Designing a minibinder against a MORN repeat protein

The binder covers a stretch of strands and loops on a MORN repeat protein, where acidic side chains lie among hydrophobic patches and exposed backbone.

Target sequence: MRVNRDETEMTPGLVVVHNGQPFTGELVDVAADGTVTGLTTYRDGIEDGPQWERYPDGRPQLEGQCDYGSAVGEWREWHPNGQLSEHTVFDRWGDVRRRQRWDADGTLTDDETSDGAHGGEW

Starting binder, a helical design of 70 residues: NNVESEVIYRIVKTLERLLFRSKKSDKEEVIKILKMVKEEYGDDEEVIEFLKKVFYSNGAEDLFKEYLEN

Folding the sequences together gives this model.
Amino acid sequence: MRVNRDETEMTPGLVVVHNGQPFTGELVDVAADGTVTGLTTYRDGIEDGPQWERYPDGRPQLEGQCDYGSAVGEWREWHPNGQLSEHTVFDRWGDVRRRQRWDADGTLTDDETSDGAHGGEW
Amino acid sequence: NNVESEVIYRIVKTLERLLFRSKKSDKEEVIKILKMVKEEYGDDEEVIEFLKKVFYSNGAEDLFKEYLEN
């Protein structure tokens, strides 16, 4: 089921509700001209599955996925010119394992790694 | 209880992710979430102290002070 974000509400626990029910399906963001600029997948009102955002010209802005409320795996963001601006790797608990950033010219500006909360430091 | 801990964990991880992104609409979403969190969890010192650490380590000290500190 695909629903516009403007048709939904959010609880303090960050549960998305549509027509009085926790939402399951694809929640879309729509620009004034009718273009779909974003999509977030939900299960029982909680982010679960792919999500993405696009610039107005249709180029990718963000792509990633959640596992029932936690960002997991690889997430990517891009500058408006198409250059990758960020690559983040999350573990299964939603902790960052690596984060890289580039400026609009493609120069790497940050590259950090972490073992996460469940890794080798404690 | 495990359910409340999972909700708090989800709130923290969502805010942390949004604070990292530089999109203006993400800042508006963060503020919306902060207002709800303040209303629901503002009296829970452990939650507020944990959120303080998250915001300070992400360079968002001003947002924490404005919306979560009393």

At the start, the binder's first helix and the loop after it present basic side chains to the target's E47, E53 and D95, while its second helix covers the target segment from M10 to L14. Every structure and every effect on binding described here is computed, and none is measured. Mutations are always in the binder, and each variant is built on and compared with the running best, initially the starting design.

1. The first variant combines F to M at position 20, M to K at position 36 and N to H at position 58. F20 rests against target R99, M36 covers target M10, T11 and P12, and N58 has no stable partner. Predicted binding is essentially unchanged, so the starting design stays. M20 adds contact with target V96 and a backbone hydrogen bond to R99, while K36 bonds to the backbone of target M10 but loses T11. These effects may be small or may cancel.

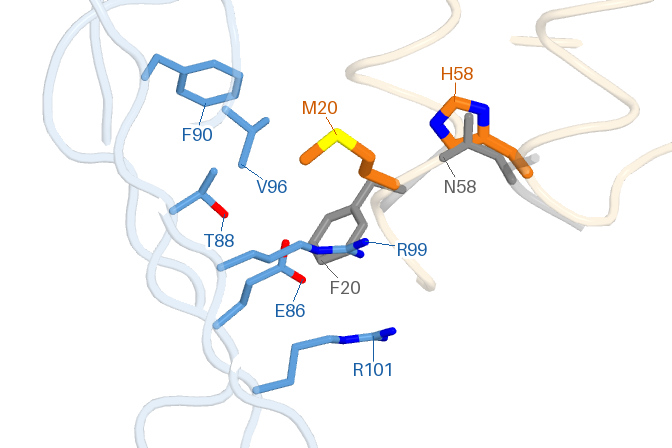
F to M at position 20 and N to H at position 58 with target residues including V96 and R99, with old side chains gray, new ones orange and the target's blue. Here and below, any dashes link polar atoms that lie close in one sampled model; only those that persist from model to model count as bonds in the text.

2. The mutation E to A at position 40 shortens a helix 2 residue lying against target P12. It is predicted to be tolerated, with no advantage, and is not kept. A40 still meets P12, now joined by binder Y41, so the carboxylate seems dispensable.

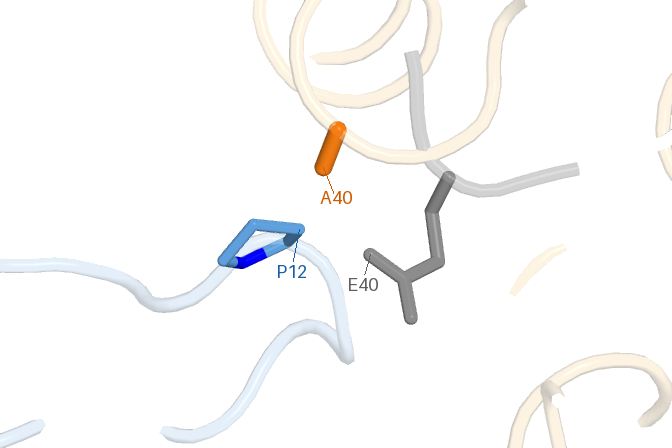
E to A at position 40, beside target P12.

3. This variant makes V to L at position 7, K to M at position 13 and R to E at position 21. V7 grazes target G13, K13 engages target G94 and D95, and R21 pairs with target E53 and touches L62. It scores far below the running best and is dropped. No reliable bound arrangement emerges. Removing salt bridges and placing an acid near E53 are plausible causes, though neither is isolated.

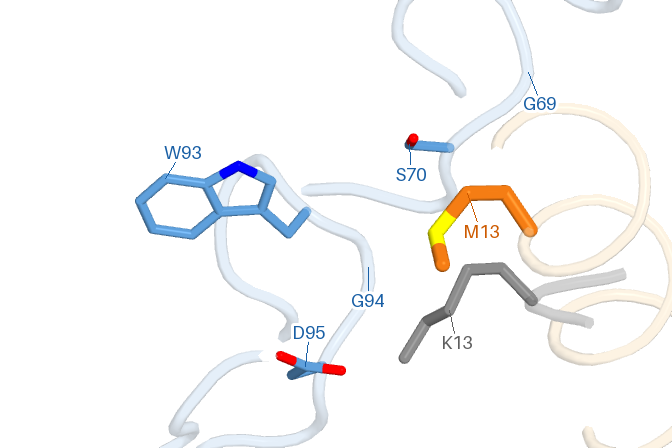
K to M at position 13, near target W93, G94 and D95.

4. R to W at position 10 replaces a helix 1 arginine that hydrogen bonds to the backbone of target G13 and lies along I46 and G69. Predicted binding is greatly reduced, and the mutation is discarded. The binder cannot be placed with confidence, suggesting that a rigid, bulky ring cannot reproduce arginine's flexible reach and hydrogen bonding here.

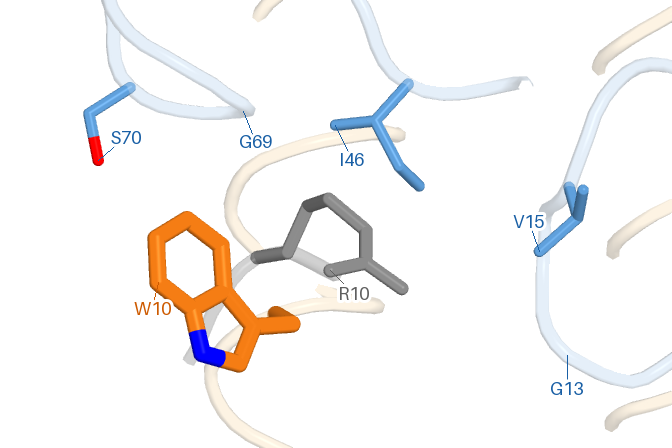
R to W at position 10, among target G13, I46 and G69.

5. R to E at position 17 comes with R to Y at position 21. R17 forms a salt bridge with target E47 and leans on A71 and W75, while R21 pairs with target E53. The variant underperforms heavily in silico and is set aside. Its position on the target is uncertain, probably because exchanging these arginines for an acid and a neutral ring spoils the charge match.

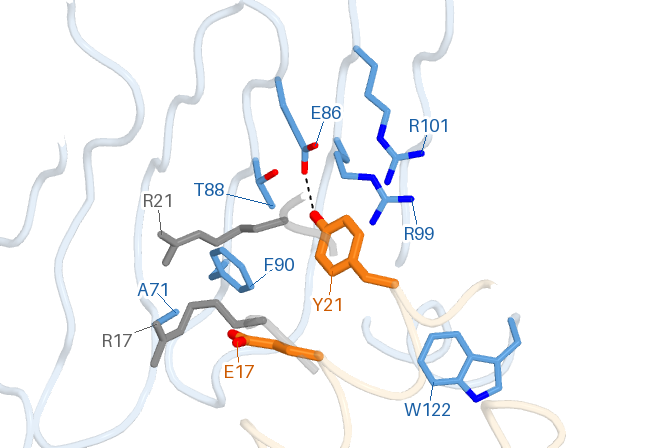
R to E at position 17 and R to Y at position 21, with target A71, E86, F90 and R99.

6. The mutations are R to Y at position 10, I to Y at position 11 and M to L at position 36. R10 bonds to target G13, I11 touches target L14, and M36 spans target M10 to P12. Together they are predicted to be severely damaging, and none is kept. There is no dependable model of the complex. A second aromatic at position 10 echoes variant 4, although crowding around L14 could also contribute.

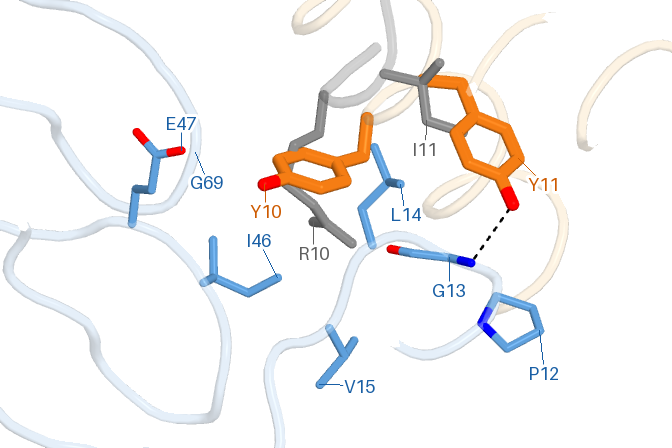
R to Y at position 10 and I to Y at position 11, near target G13, L14 and I46.

7. Here Y to H at position 9 joins F to M at position 20 and K to R at position 27. Y9 hydrogen bonds to the backbone of target W93, F20 touches target R99, and K27 has no lasting contact. The variant outperforms the starting design in silico and becomes the running best. M20 again engages target V96 and R99, binder R21 gains a hydrogen bond to target Q51, and neither H9 nor R27 holds the target. Flexible methionine may fit better, but it brings no net gain in variant 1, so the credit remains shared.

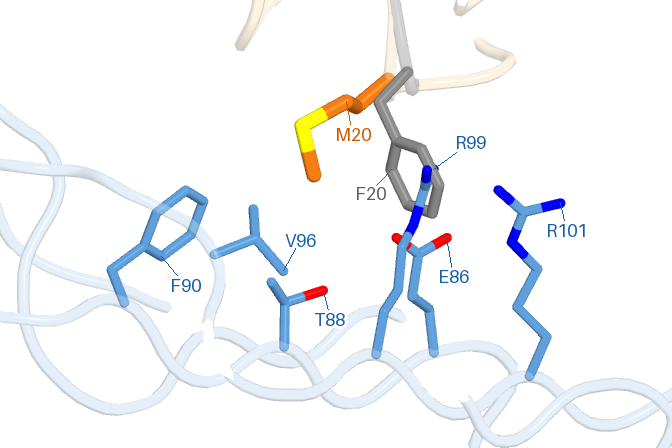
F to M at position 20, facing target F90, V96 and R99.

8. D to A at position 26 removes a helix 2 carboxylate close to target E53. Predicted binding is improved, and A26 is carried forward. Alanine makes no stable contact itself, while binder R21 exchanges its bond to target Q51 for a salt bridge with E77. The likely benefit is relief of repulsion between like charges.

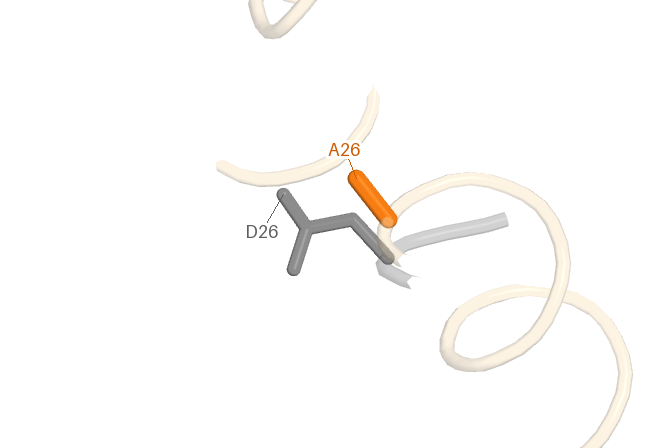
D to A at position 26, with no target residue near enough to draw.

9. This variant carries S to K at position 57 and N to H at position 58 in helix 3, plus K to I at position 65 in helix 4. None of the old residues consistently touches the target. The set is predicted to be advantageous and enters the running best. H58 only brushes target R99, and K57 and I65 have no steady partners, but binder I11 and M36 pick up target G13 and T11, respectively. These modest changes do not clearly explain the gain.

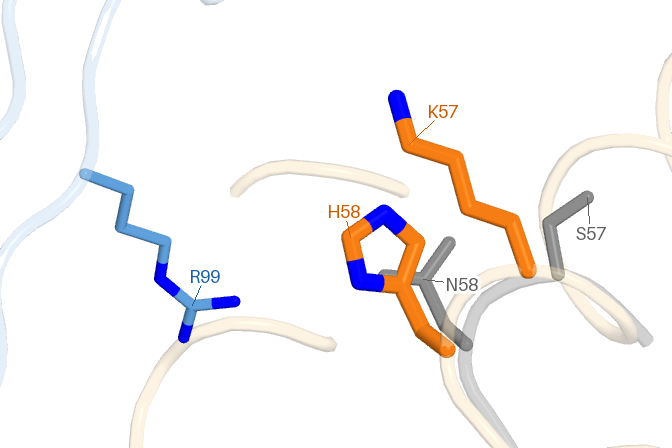
S to K at position 57 and N to H at position 58, with target R99.

10. K to E at position 13, R to L at position 17 and E to D at position 40 alter residues that meet target D95, E47 and P12, respectively. The combination is predicted to diminish binding sharply and is rejected. No trustworthy placement remains. As in variants 3 and 5, losing positive charge opposite target acids is a likely cause.

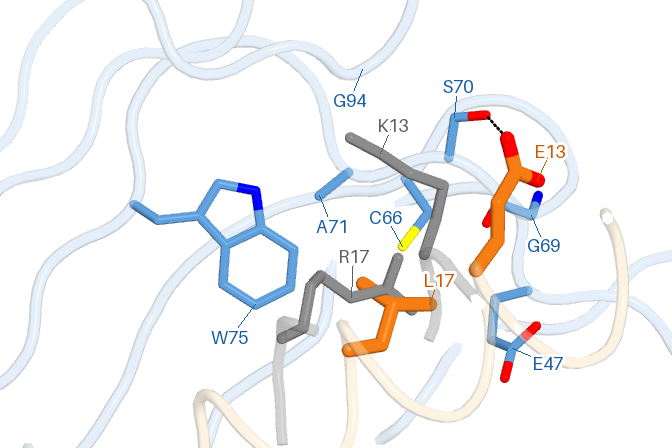
K to E at position 13 and R to L at position 17, with target E47, W75 and G94.

11. M to K at position 36 and E to A at position 40 are combined with F to L at position 55. M36 covers target M10 to P12, E40 touches P12, and F55 has no regular target contact. The variant scores level with the running best, which stays. K36 trades packing for a bond to the backbone of target M10, and binder A40 and Y41 meet P12. Binder R10 and I11 lose target G69 and G13, respectively, so gains and losses may balance.

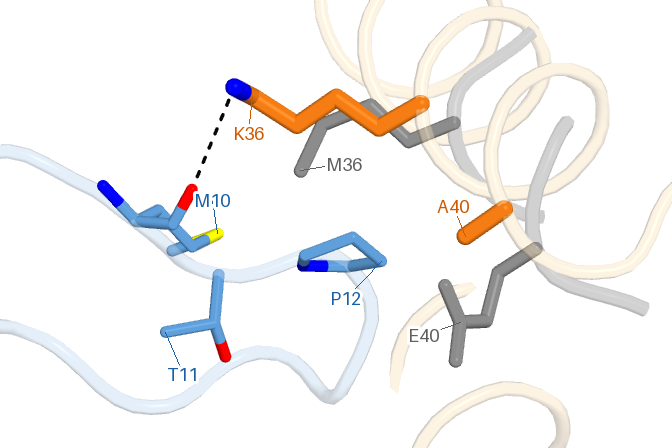
M to K at position 36 and E to A at position 40, over target M10, T11 and P12.

12. K to Y at position 13 is paired with F to L at position 55. K13 bonds to the backbone of target G94 and forms a salt bridge with D95, while F55 lacks a target partner. The pair is predicted to boost binding, and both mutations are kept. Y13 hydrogen bonds to D95 and lies against target G94, D95 and W122. Binder K57 also reaches W122 and Y41 meets target P12, though some packing elsewhere is lost. Since L55 makes no steady contact, the tyrosine ring is the likelier contributor, but it is not tested alone.

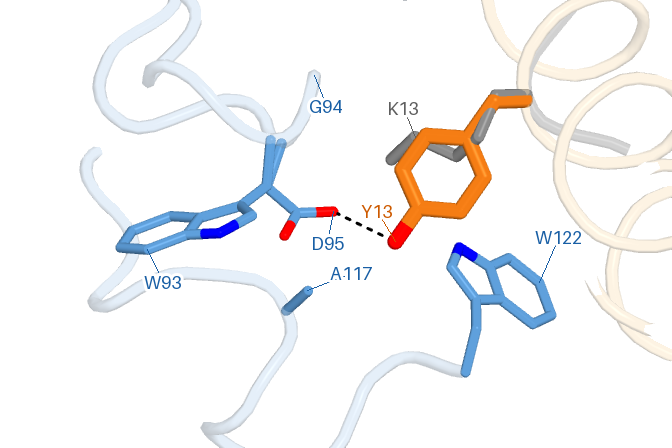
K to Y at position 13, with target G94, D95 and W122.

13. The next variant makes Y to K at position 13, E to M at position 29 and M to K at position 36. Y13 contacts target G94, D95 and W122, while E29 skims target M10 and M36 rests on it. It scores below the running best and is dropped. K13 recovers its salt bridge, K36 bonds to the M10 backbone, and M29 finds no partner. Position 13 and binder V12 and V54 all lose target W122, which may explain part of the decline.

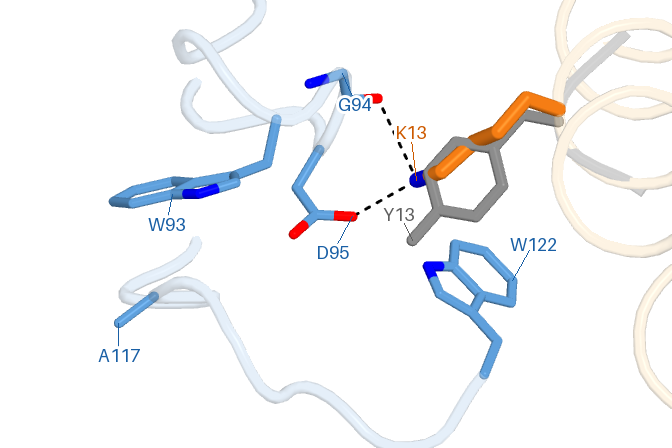
Y to K at position 13, with target G94, D95 and W122.

14. L to V at position 19 accompanies E to M at position 29. L19, in helix 1, has no stable target contact, and E29 only grazes target M10. Predicted binding is greatly reduced, so neither is kept. Neither new residue engages the target. Binder K23 and M36 gain target Q61 and P12, but binder V12, V54 and K57 all lose W122. Valine, smaller and less suited to helices, may disturb the fold that positions them, though M29 could share the blame.

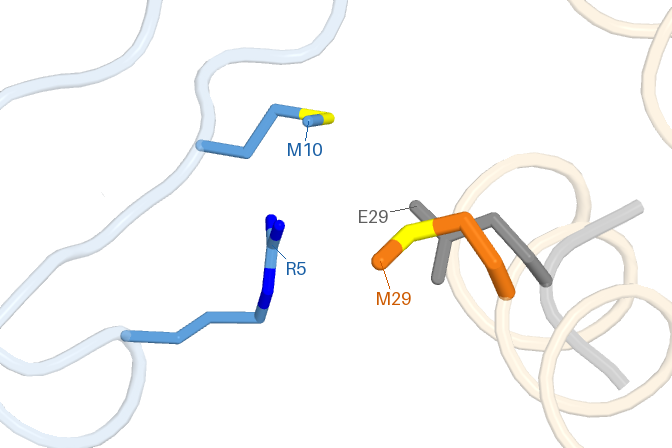
E to M at position 29, near target R5 and M10.

15. E to A at position 40 is joined by E to S at position 61. E40 touches target P12, and E61, in helix 4, has no steady partner. Both are predicted to be tolerated as a pair, leaving the running best in place. A40 retains P12, binder R17 adds target F90, and M36 regains target T11 and P12. The acid at position 40 again appears unnecessary.

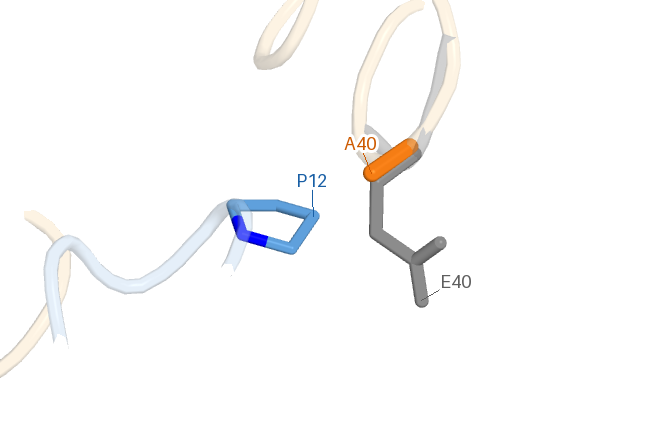
E to A at position 40, next to target P12.

16. M to K at position 36, on its own, replaces the helix 2 methionine resting on target M10. The variant underperforms in silico and is not adopted. K36 bonds to the M10 backbone and touches both M10 and P12, so contacts alone do not explain the loss. Because variants 1 and 11 tolerate this lysine, its cost probably depends on the surrounding sequence.

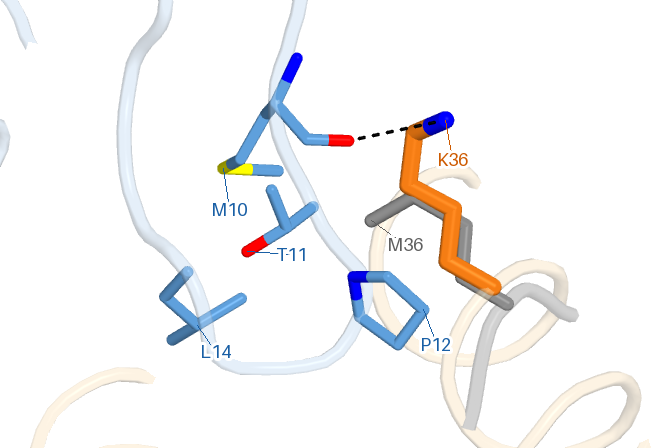
M to K at position 36, with target M10, T11, P12 and L14.

The best design overall is variant 12, which also inherits the mutations of variants 7, 8 and 9. It scores far above the start in silico and has a confidently predicted interface.

Final sequence: NNVESEVIHRIVYTLERLLMRSKKSAREEVIKILKMVKEEYGDDEEVIEFLKKVLYKHGAEDLFIEYLEN

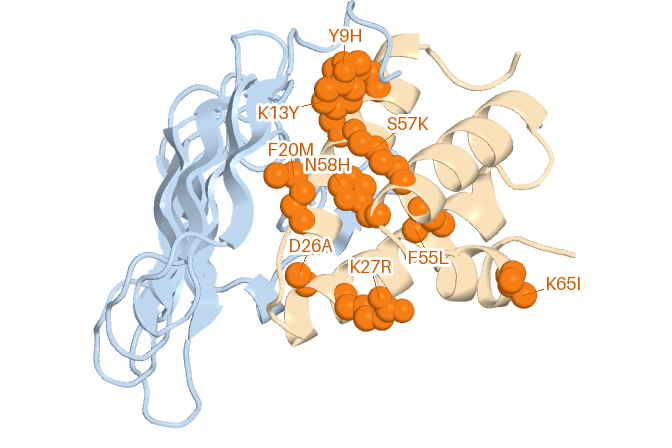
The final complex, with the target pale blue, the binder pale orange and side chains that differ from the start as orange spheres.

The predictions favor a binder that meets the target's acids with basic side chains: R17 against E47, R21 against E53 and E77, K23 against E53, and K57 against E121. They favor arginine at position 10 to reach the backbone of target G13, and a small neutral residue at position 26. Position 13 appears best served by tyrosine, which bonds to target D95 and joins binder V12, K53, V54 and K57 around target W122. Binder I11, T14 and I33 cover target L14, while flexible methionines at positions 20 and 36 lie against target V96 and M10. Position 40 accepts glutamate or alanine.

The predictions argue against aromatics at position 10, acids facing the target's acidic patches, and lysine at position 36 in the final design. Less certainly, since these mutations come only in combinations, they also disfavor replacing R17 or R21 and shortening L19.